Recognition of a Colwellia PDZ domain-containing protein by a nanobody

The surface covered by the nanobody combined aromatic and positively charged side chains: a pair of phenylalanines in a loop, a tyrosine on a strand, and two lysines on a helix. It belonged to a PDZ domain-containing protein from an unclassified Colwellia. All structures and binding outcomes described here came from computer models of the complex, and none was measured.

Target sequence: MQYRKKLVILLFVLFSVNSFAGDKKIKIGVTWDYTASGFFSPEVDELIVNKVIANSPAEKAGLKVGDKVLSLEGCNIPGCPASKVKGYLKSDSGTELHLVIENNKGVVENLMITVG

Starting nanobody: QVQLVESGGGSVQAGGSLRLSCAASGSTFSIVLMGWFRQAPGKEREGVAALLWSDGSTYYANSVKGRFTVSLDNAKNTVYLQMNSLKPEDTALYYCAAAVGIGFSPDSGNWYDYWGQGTQVTVSA

Co-folded model of the target and the binder:
């Protein structure tokens, strides 16, 4: 059974410890619209950019609303296990995430997000 | 940041019923999917039933369709598994599990991020 869920990746606007006023880091800055198949071990069927947060690593990488992810770290979509997608999107700060996307004009692009 | 506690397990004769509970606490707003799993001695853990948090859609393993019902009490953040017409082959340790949204999950290799400790169900002939 396939289901569809809008997920908001809320990278916290972290209220820094008092000694770090002004330090806030958005890890990626995307909310995703996705479909997945399977209930016990799902695979991602589609992963589409729903929103891009201004001044985020995703915006700096050139990711746009409506971009369709075809591959994340070499894991092809459709078919990538949802657990792998989750793991990549939670990568540590400084990680270079490599995406292959199809934009809303059907053009395939390679993008790299440096996790904040 | 989600804690899950199962209860309601026990021993019952074949044909009987049990109701399992899974109380969720912590960052429950992040939950997308709740699942019930079971593991019998010497066997791999298998999925039993699942419930999509957003719209209440349910899915069942073929072996339990028509006998088991999963439901949600949103006010109590508690998922139930009603098990009717129990068979000896339903004997297992039953776990509830929660999958959180893609941006909220811990670093794990599984779709289900948080797991309870399990509750034993024993069905005698």
């Amino acid at each position: 059974m396939q289901y569809r869920k809008k997920l908001v990746i809320l990278l916290f606007v972290l209220f820094s410890v008092n000694s770090f006023a002004g330090d806030k880091k958005i890890k990626i800055g995307v909310t995703w619209d996705y479909t997945a198949s399977g209930f016990f071990s799902p695979e991602v069927d589609e992963l589409i950019v729903n929103k891009v947060i201004a001044n985020s690593p995703a915006e700096k990488a050139g990711l746009k609303v409506g971009d369709k992810v075809l591959s994340l770290e070499g894991c092809n979509i459709p078919g990538c296990p949802a657990s792998k997608v989750k793991g990549y999107l939670k990568s540590d700060s400084g990680t270079e995430l490599h995406l292959v996307i199809e934009n809303n004009k059907g053009v395939v692009e390679n993008l790299m997000i440096t996790v904040g | 940041q989600v804690q899950l506690v199962e209860s309601g397990g026990g021993s019952v004769q074949a044909g009987g019923s049990l109701r399992l509970s899974c109380a969720a606490s912590g960052s429950t707003f992040s939950i997308v999917l709740m699942g019930w799993f079971r593991q019998a001695p010497g066997k791999e853990r298998e999925g039993v039933a699942a419930l999509l948090w957003s719209d209440g859609s349910t899915y069942y393993a073929n072996s339990v369709k028509g006998r088991f019902t999963v439901s949600l009490d949103n006010a109590k953040n508690t998922v139930y598994l009603q098990m009717n017409s129990l068979k000896p082959e339903d004997t297992a340790l039953y776990y509830c599990a929660a999958a959180v949204g893609i941006g909220f999950s811990p670093d794990s290799g599984n779709w289900y991020d948080y797991w309870g400790q399990g509750t034993q169900v024993t069905v005698s002939a």

Residues are numbered sequentially along each chain, without an antibody numbering scheme. At the outset, binder residues Leu33, Phe37, Ala50, Tyr59 and Tyr112 gathered around the target's Phe39 and Phe40. In the binder's CDR3, Ile102 and Trp111 lay against target Tyr34, Val100 made a backbone hydrogen bond to target Lys86, and Asp113 formed a salt bridge with the same lysine. Each round made substitutions in the parent sequence, meaning the best design up to that point.

Round 1. Ala50Asp/Ile102Lys/Asp107Glu was predicted to weaken binding. In the parent, Ala50 of CDR2 lay against target Phe39 and Phe40, while in CDR3 Ile102 met target Leu7, Tyr34 and Lys86, and Asp107 grazed Lys90. The variant could not be placed reliably on the target. Putting charges at two largely nonpolar contacts was a plausible cause, although the three substitutions were not separated.

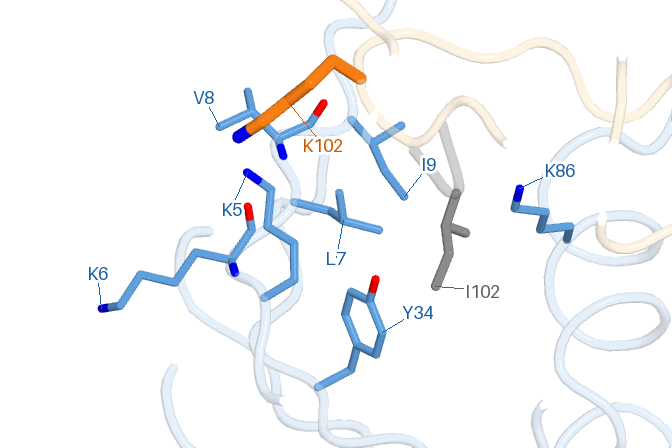
Ile102Lys laid onto the parent's pose near target Leu7, Tyr34 and Lys86, with the old side chain gray, the new one orange and target residues blue. Only one of the repeated predictions is pictured each time, with dashes for its possible hydrogen bonds; the text goes by what most predictions agree on, which may be fewer bonds.

Round 2. Introducing Asp107Trp lowered the binder's predicted affinity. The aspartate had made only glancing contact with target Lys90, and the tryptophan variant gave no dependable pose. So small a lost contact explained little; perhaps CDR3, as it sat in this parent, could not accommodate an indole ring.

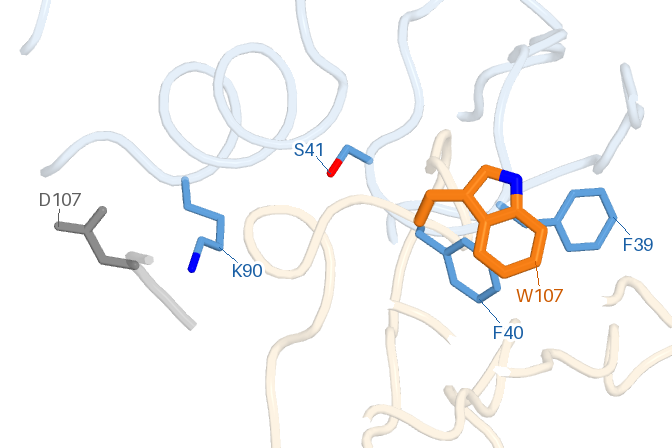
Asp107Trp laid onto the parent's pose, with target Phe39, Phe40, Ser41 and Lys90.

Round 3. With Ser108Arg in place, the binder underperformed the parent sequence in the prediction. This CDR3 serine had no persistent contact with the target, and the variant's placement was uncertain. An added positive charge may have been unwelcome near the lysine-bearing helix, but no contact established this.

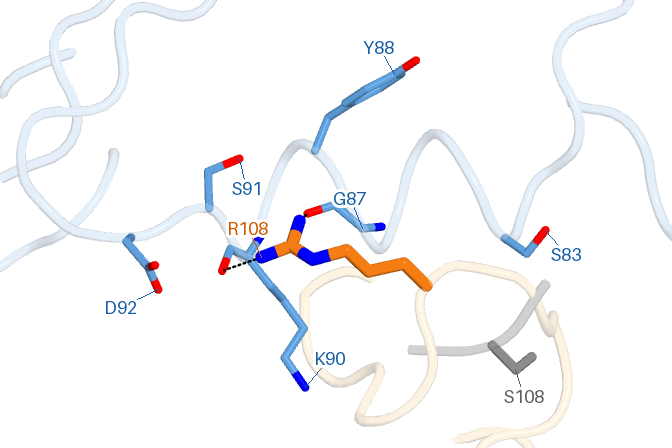
Ser108Arg with target Ser83, Gly87, Tyr88 and Lys90.

Round 4. Tyr59Ile probably made a worse binder, according to the model. The CDR2 tyrosine had rested on target Phe39 and Phe40, and no well-defined complex emerged without it. Since isoleucine is also hydrophobic, the result suggested that the phenylalanines preferred a flat ring to a branched chain at this position.

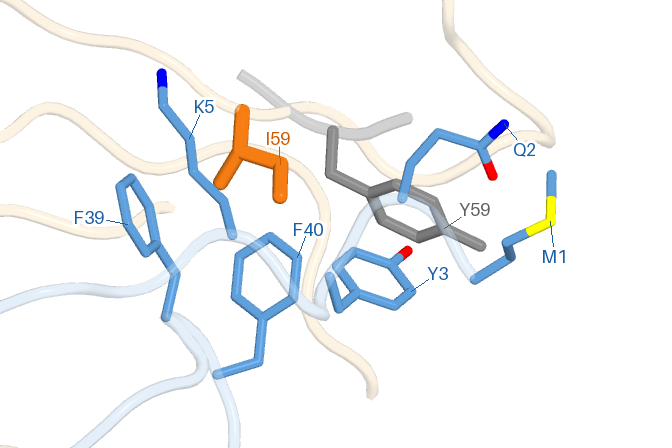
Tyr59Ile with target Tyr3, Lys5, Phe39 and Phe40.

Round 5. Relative to the parent sequence, Ser54Gly/Tyr59Lys/Gly101Ala weakened the computed association. Ser54 of CDR2 had only brushed target Lys5, and Gly101 of CDR3 had done the same to Leu7 and Lys86. Tyr59 was the one substantial contact altered, so loss of its ring was again a reasonable suspect, but the variant had no reliable pose in which to check this.

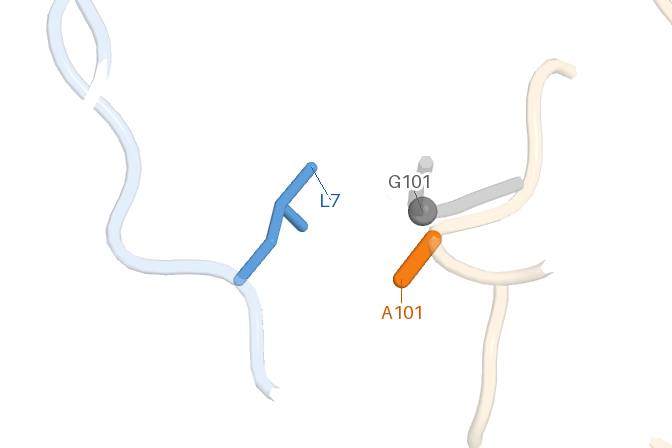
Gly101Ala laid onto the parent's pose beside target Leu7.

Round 6. The modelled effect of Ser54Gly/Gly109Leu/Tyr112Phe was to weaken binding, and the binder's position was left unresolved. Ser54 and the CDR3 residue Gly109 had been marginal contacts of target Lys5 and Ser83, respectively. Tyr112 had both packed against target Phe39 and Phe40 and hydrogen-bonded to the Phe39 backbone. Phenylalanine lacks the hydroxyl for that bond, though the bulk added at position 109 could also have mattered.

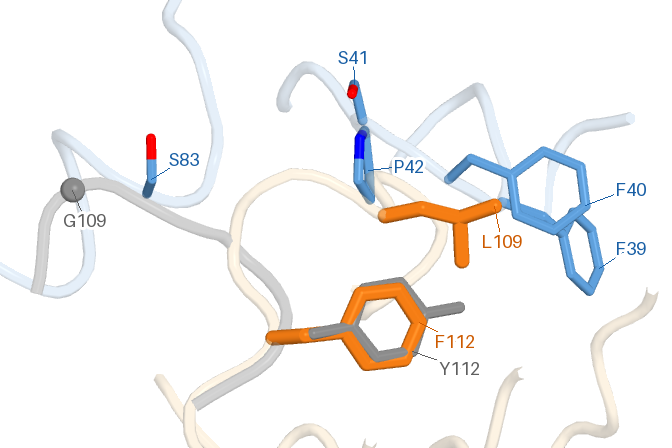
Gly109Leu and Tyr112Phe laid onto the parent's pose, with target Phe39, Phe40, Pro42 and Ser83.

Round 7. Introducing Gly103Val/Ser105Asp into CDR3 reduced the expected affinity. Gly103 had no lasting contact, whereas Ser105 had lain against target Lys86 and made a backbone hydrogen bond to Lys90. An aspartate might have paired with either lysine, yet no convincing complex formed. Valine could have restricted a turn that needed glycine, but its effect was not isolated.

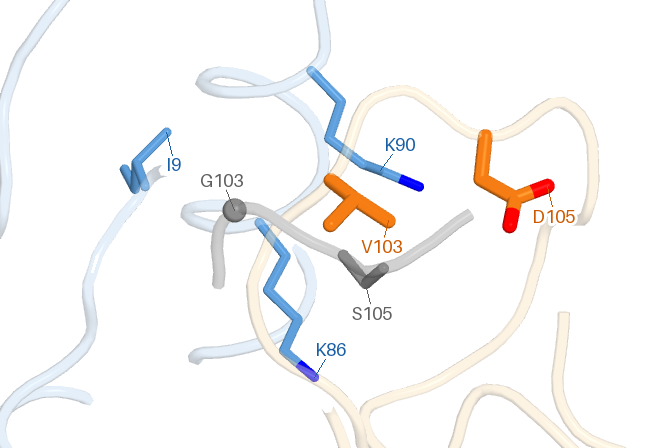
Ser105Asp and Gly103Val laid onto the parent's pose, with target Ile9, Lys86 and Lys90.

Round 8. With Leu52Ile/Ser105Pro/Gly109Pro, the binder was predicted to fall short of the parent sequence. The substitutions affected the CDR2 contact of Leu52 with target Tyr3, the contacts of Ser105 with Lys86 and Lys90, and the faint contact of Gly109 with Ser83. The model settled on no clear pose. Two new prolines may have constrained CDR3 unfavorably, but no single substitution could be blamed.

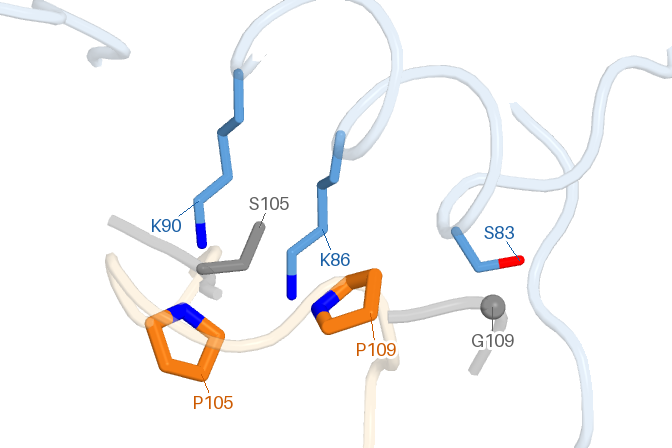
Ser105Pro and Gly109Pro with target Ser83, Lys86 and Lys90.

Round 9. Ala50Val/Tyr59His/Phe104Val gave what was computed to be a far better binder, and it became the parent sequence. Val50 and His59 both kept their predecessors' contacts with target Phe39 and Phe40, valine adding nonpolar bulk and histidine preserving a flat ring. In CDR3, Phe104 had skimmed target Val8 and Leu10, while Val104 had no regular partner. The pose shifted, and binder Ile102 left Leu7 to sit among target Trp32, Tyr34 and Val85. A closer fit around the phenylalanines and a reseated CDR3 could both have contributed, so the gain belonged to the three substitutions together.

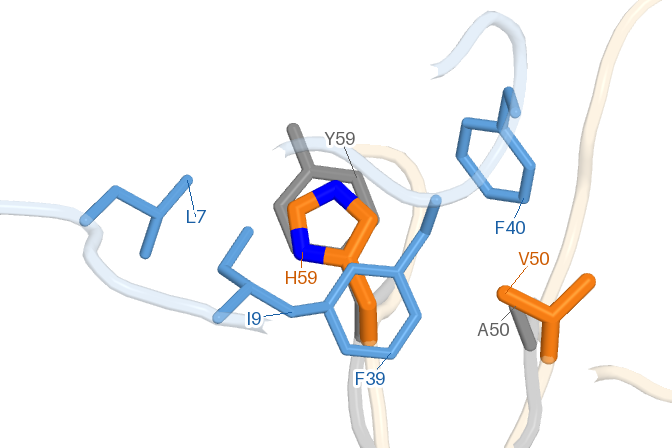
Tyr59His and Ala50Val with target Phe39 and Phe40, the old binder laid onto the new pose.

Round 10. Relative to the new parent, Ile102Tyr/Trp111Leu greatly weakened the predicted association. Ile102 had occupied the patch formed by target Trp32, Tyr34 and Val85. Trp111 had spanned target Tyr34, Pro42, Ala82 and Lys86, with a backbone hydrogen bond to the lysine. The variant lacked a trustworthy pose, probably because enlarging one CDR3 anchor and shrinking the other spoiled their fit.

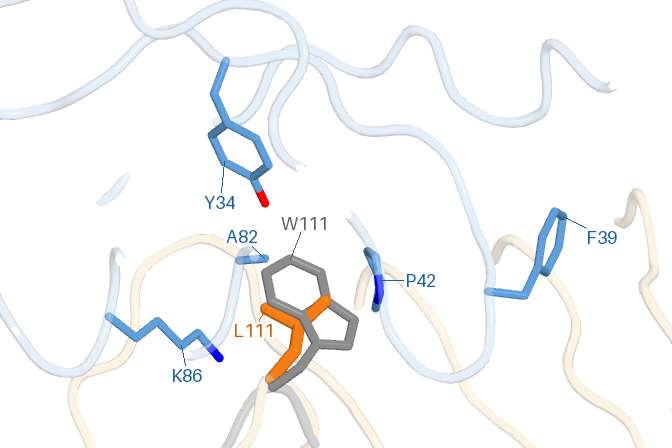
Trp111Leu laid onto the parent's pose, with target Tyr34, Phe39, Pro42, Ala82 and Lys86.

Round 11. What Ile102Val did to modelled binding was to weaken it sharply. Valine is only one carbon smaller, yet it kept no stable contact where isoleucine had met target Trp32, Tyr34 and Val85, and the pose moved. Together with the lysine and tyrosine variants, this suggested a need for an aliphatic side chain with just the reach of isoleucine.

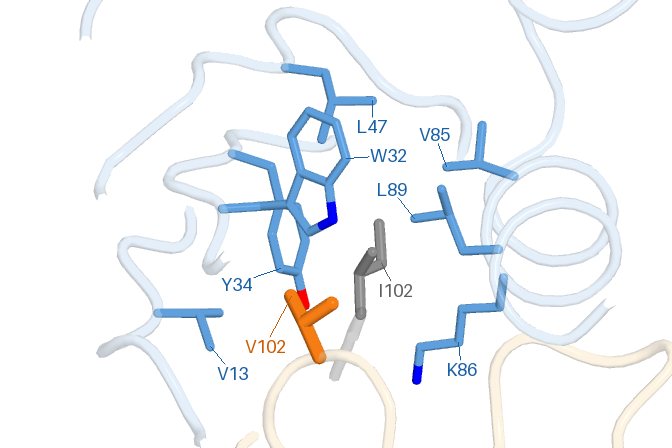
Ile102Val with target Trp32, Tyr34, Val85 and Lys86.

Round 12. Introducing Ser105Trp lowered the predicted affinity by a large margin. The serine's backbone hydrogen bond to target Lys90 gave way to a marginal contact with that residue. The indole gained no real packing, and its bulk was probably hard to accommodate beside the helix.

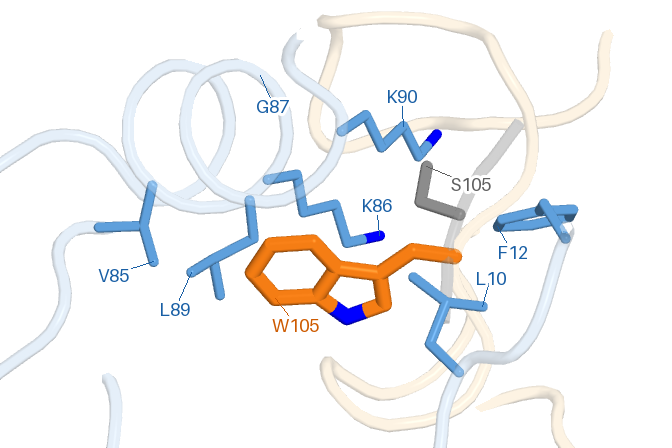
Ser105Trp with target Val85, Lys86, Leu89 and Lys90, the old binder laid onto the new pose.

Round 13. With Ser105Pro in place, the binder outperformed the parent sequence in the model, and the substitution was carried forward. Pro105 made no sustained target contact. As the pose shifted, the backbone hydrogen bonds from binder positions 105 and 106 to target Lys90 were lost, and binder Asp107 came to rest against that lysine. The contacts did not readily explain the gain; proline may have stiffened the loop in a useful shape. In round 8 it had come with a different parent and two other substitutions.

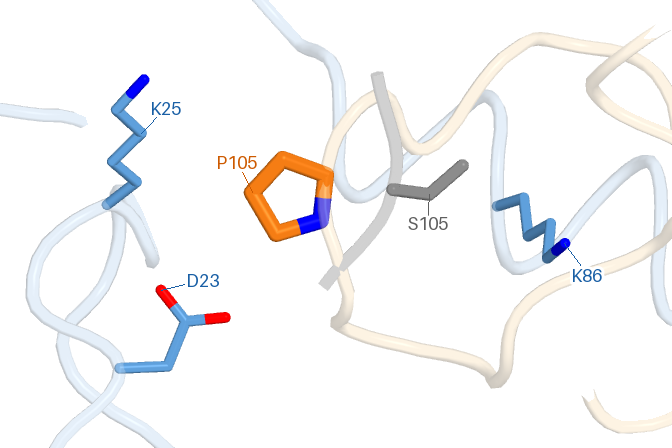
Ser105Pro with target Asp23, Lys25 and Lys86.

Round 14. Val32Phe/Asn110Glu was probably a neutral change for predicted binding, and it was not kept. In CDR1, Val32 had grazed target Tyr34, whereas Phe32 lay against Tyr3 and Lys5. In CDR3, Glu110 replaced light contacts with target Ser83 and Lys86 by a backbone hydrogen bond to Lys86. In the shifted pose, binder Ile102 gained a backbone hydrogen bond to Tyr34 and contact with Lys86, but Asp107 left Lys90. The gains and losses apparently cancelled.

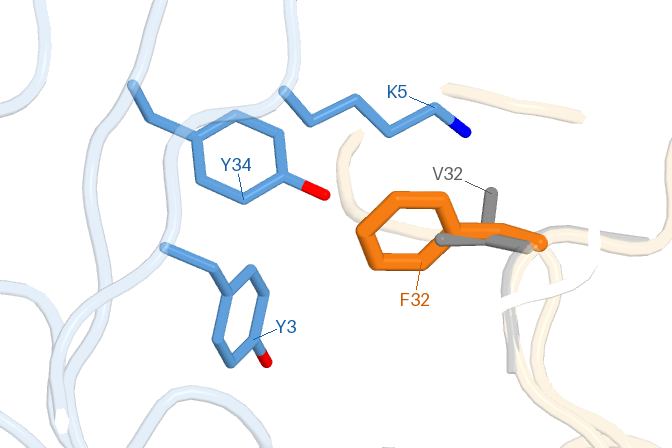
Val32Phe with target Tyr3, Lys5 and Tyr34, the old binder laid onto the new pose.

Round 15. Relative to the parent sequence, Gly101Pro/Asp107Trp strengthened the computed association, and both substitutions were retained. Pro101, like the glycine, only skirted target Tyr34 and Lys86. Asp107 had met Lys90 alone, but Trp107 spread across target Lys27, Leu89 and Lys90, where leucine and the hydrocarbon stems of the lysines suit an indole. The pose adjusted, bringing binder Ile102 against Lys86 and Trp111 against Ser83. The contrast with round 2 suggested that tryptophan needed a reshaped loop, to which the earlier substitutions or Pro101 may have contributed.

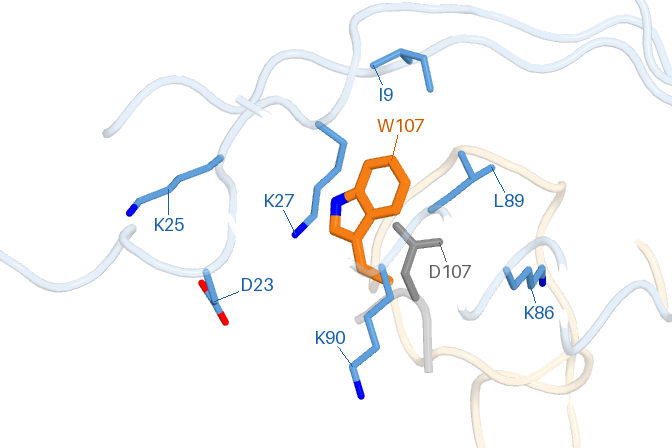
Asp107Trp with target Lys27, Lys86, Leu89 and Lys90.

The best design overall carried Ala50Val/Tyr59His/Gly101Pro/Phe104Val/Ser105Pro/Asp107Trp. It was predicted to bind far better than the starting nanobody, with a confidently modelled interface.

Final nanobody: QVQLVESGGGSVQAGGSLRLSCAASGSTFSIVLMGWFRQAPGKEREGVAVLLWSDGSTHYANSVKGRFTVSLDNAKNTVYLQMNSLKPEDTALYYCAAAVPIGVPPWSGNWYDYWGQGTQVTVSA

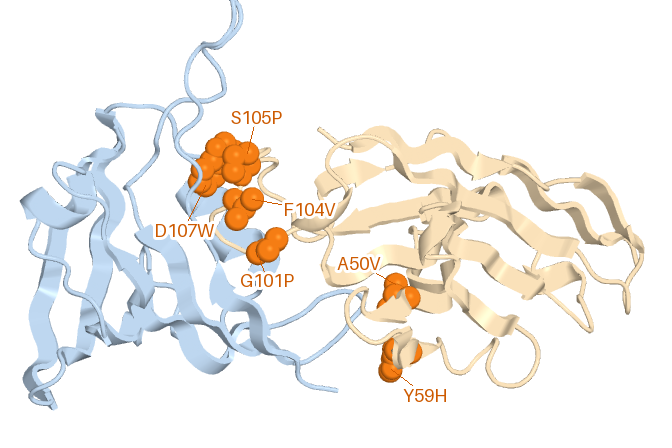
The whole final complex, with the target pale blue, the binder pale orange and the side chains that differ from the start as orange spheres.

The predictions favored a binder that enclosed target Phe39 and Phe40 with nonpolar and aromatic side chains: Leu33, Phe37, a small hydrophobic residue such as valine at 50, a ring such as histidine at 59, and Tyr112 with its hydrogen bond to the target backbone. Around target Tyr34 and the helix, they favored isoleucine at binder position 102 and tryptophan at 111, with target Lys86 held by the Val100 backbone and the Asp113 salt bridge. A second tryptophan, at 107, suited target Lys27, Leu89 and Lys90, but was favored only in the remodelled CDR3 with prolines at 101 and 105.

The predictions argued against shortening Ile102, removing the ring at 59, and placing tryptophan at 105 or arginine at 108. Less certainly, because these came in combinations, they disfavored charge at 50 or 102, a smaller residue at 111 and loss of the Tyr112 hydroxyl.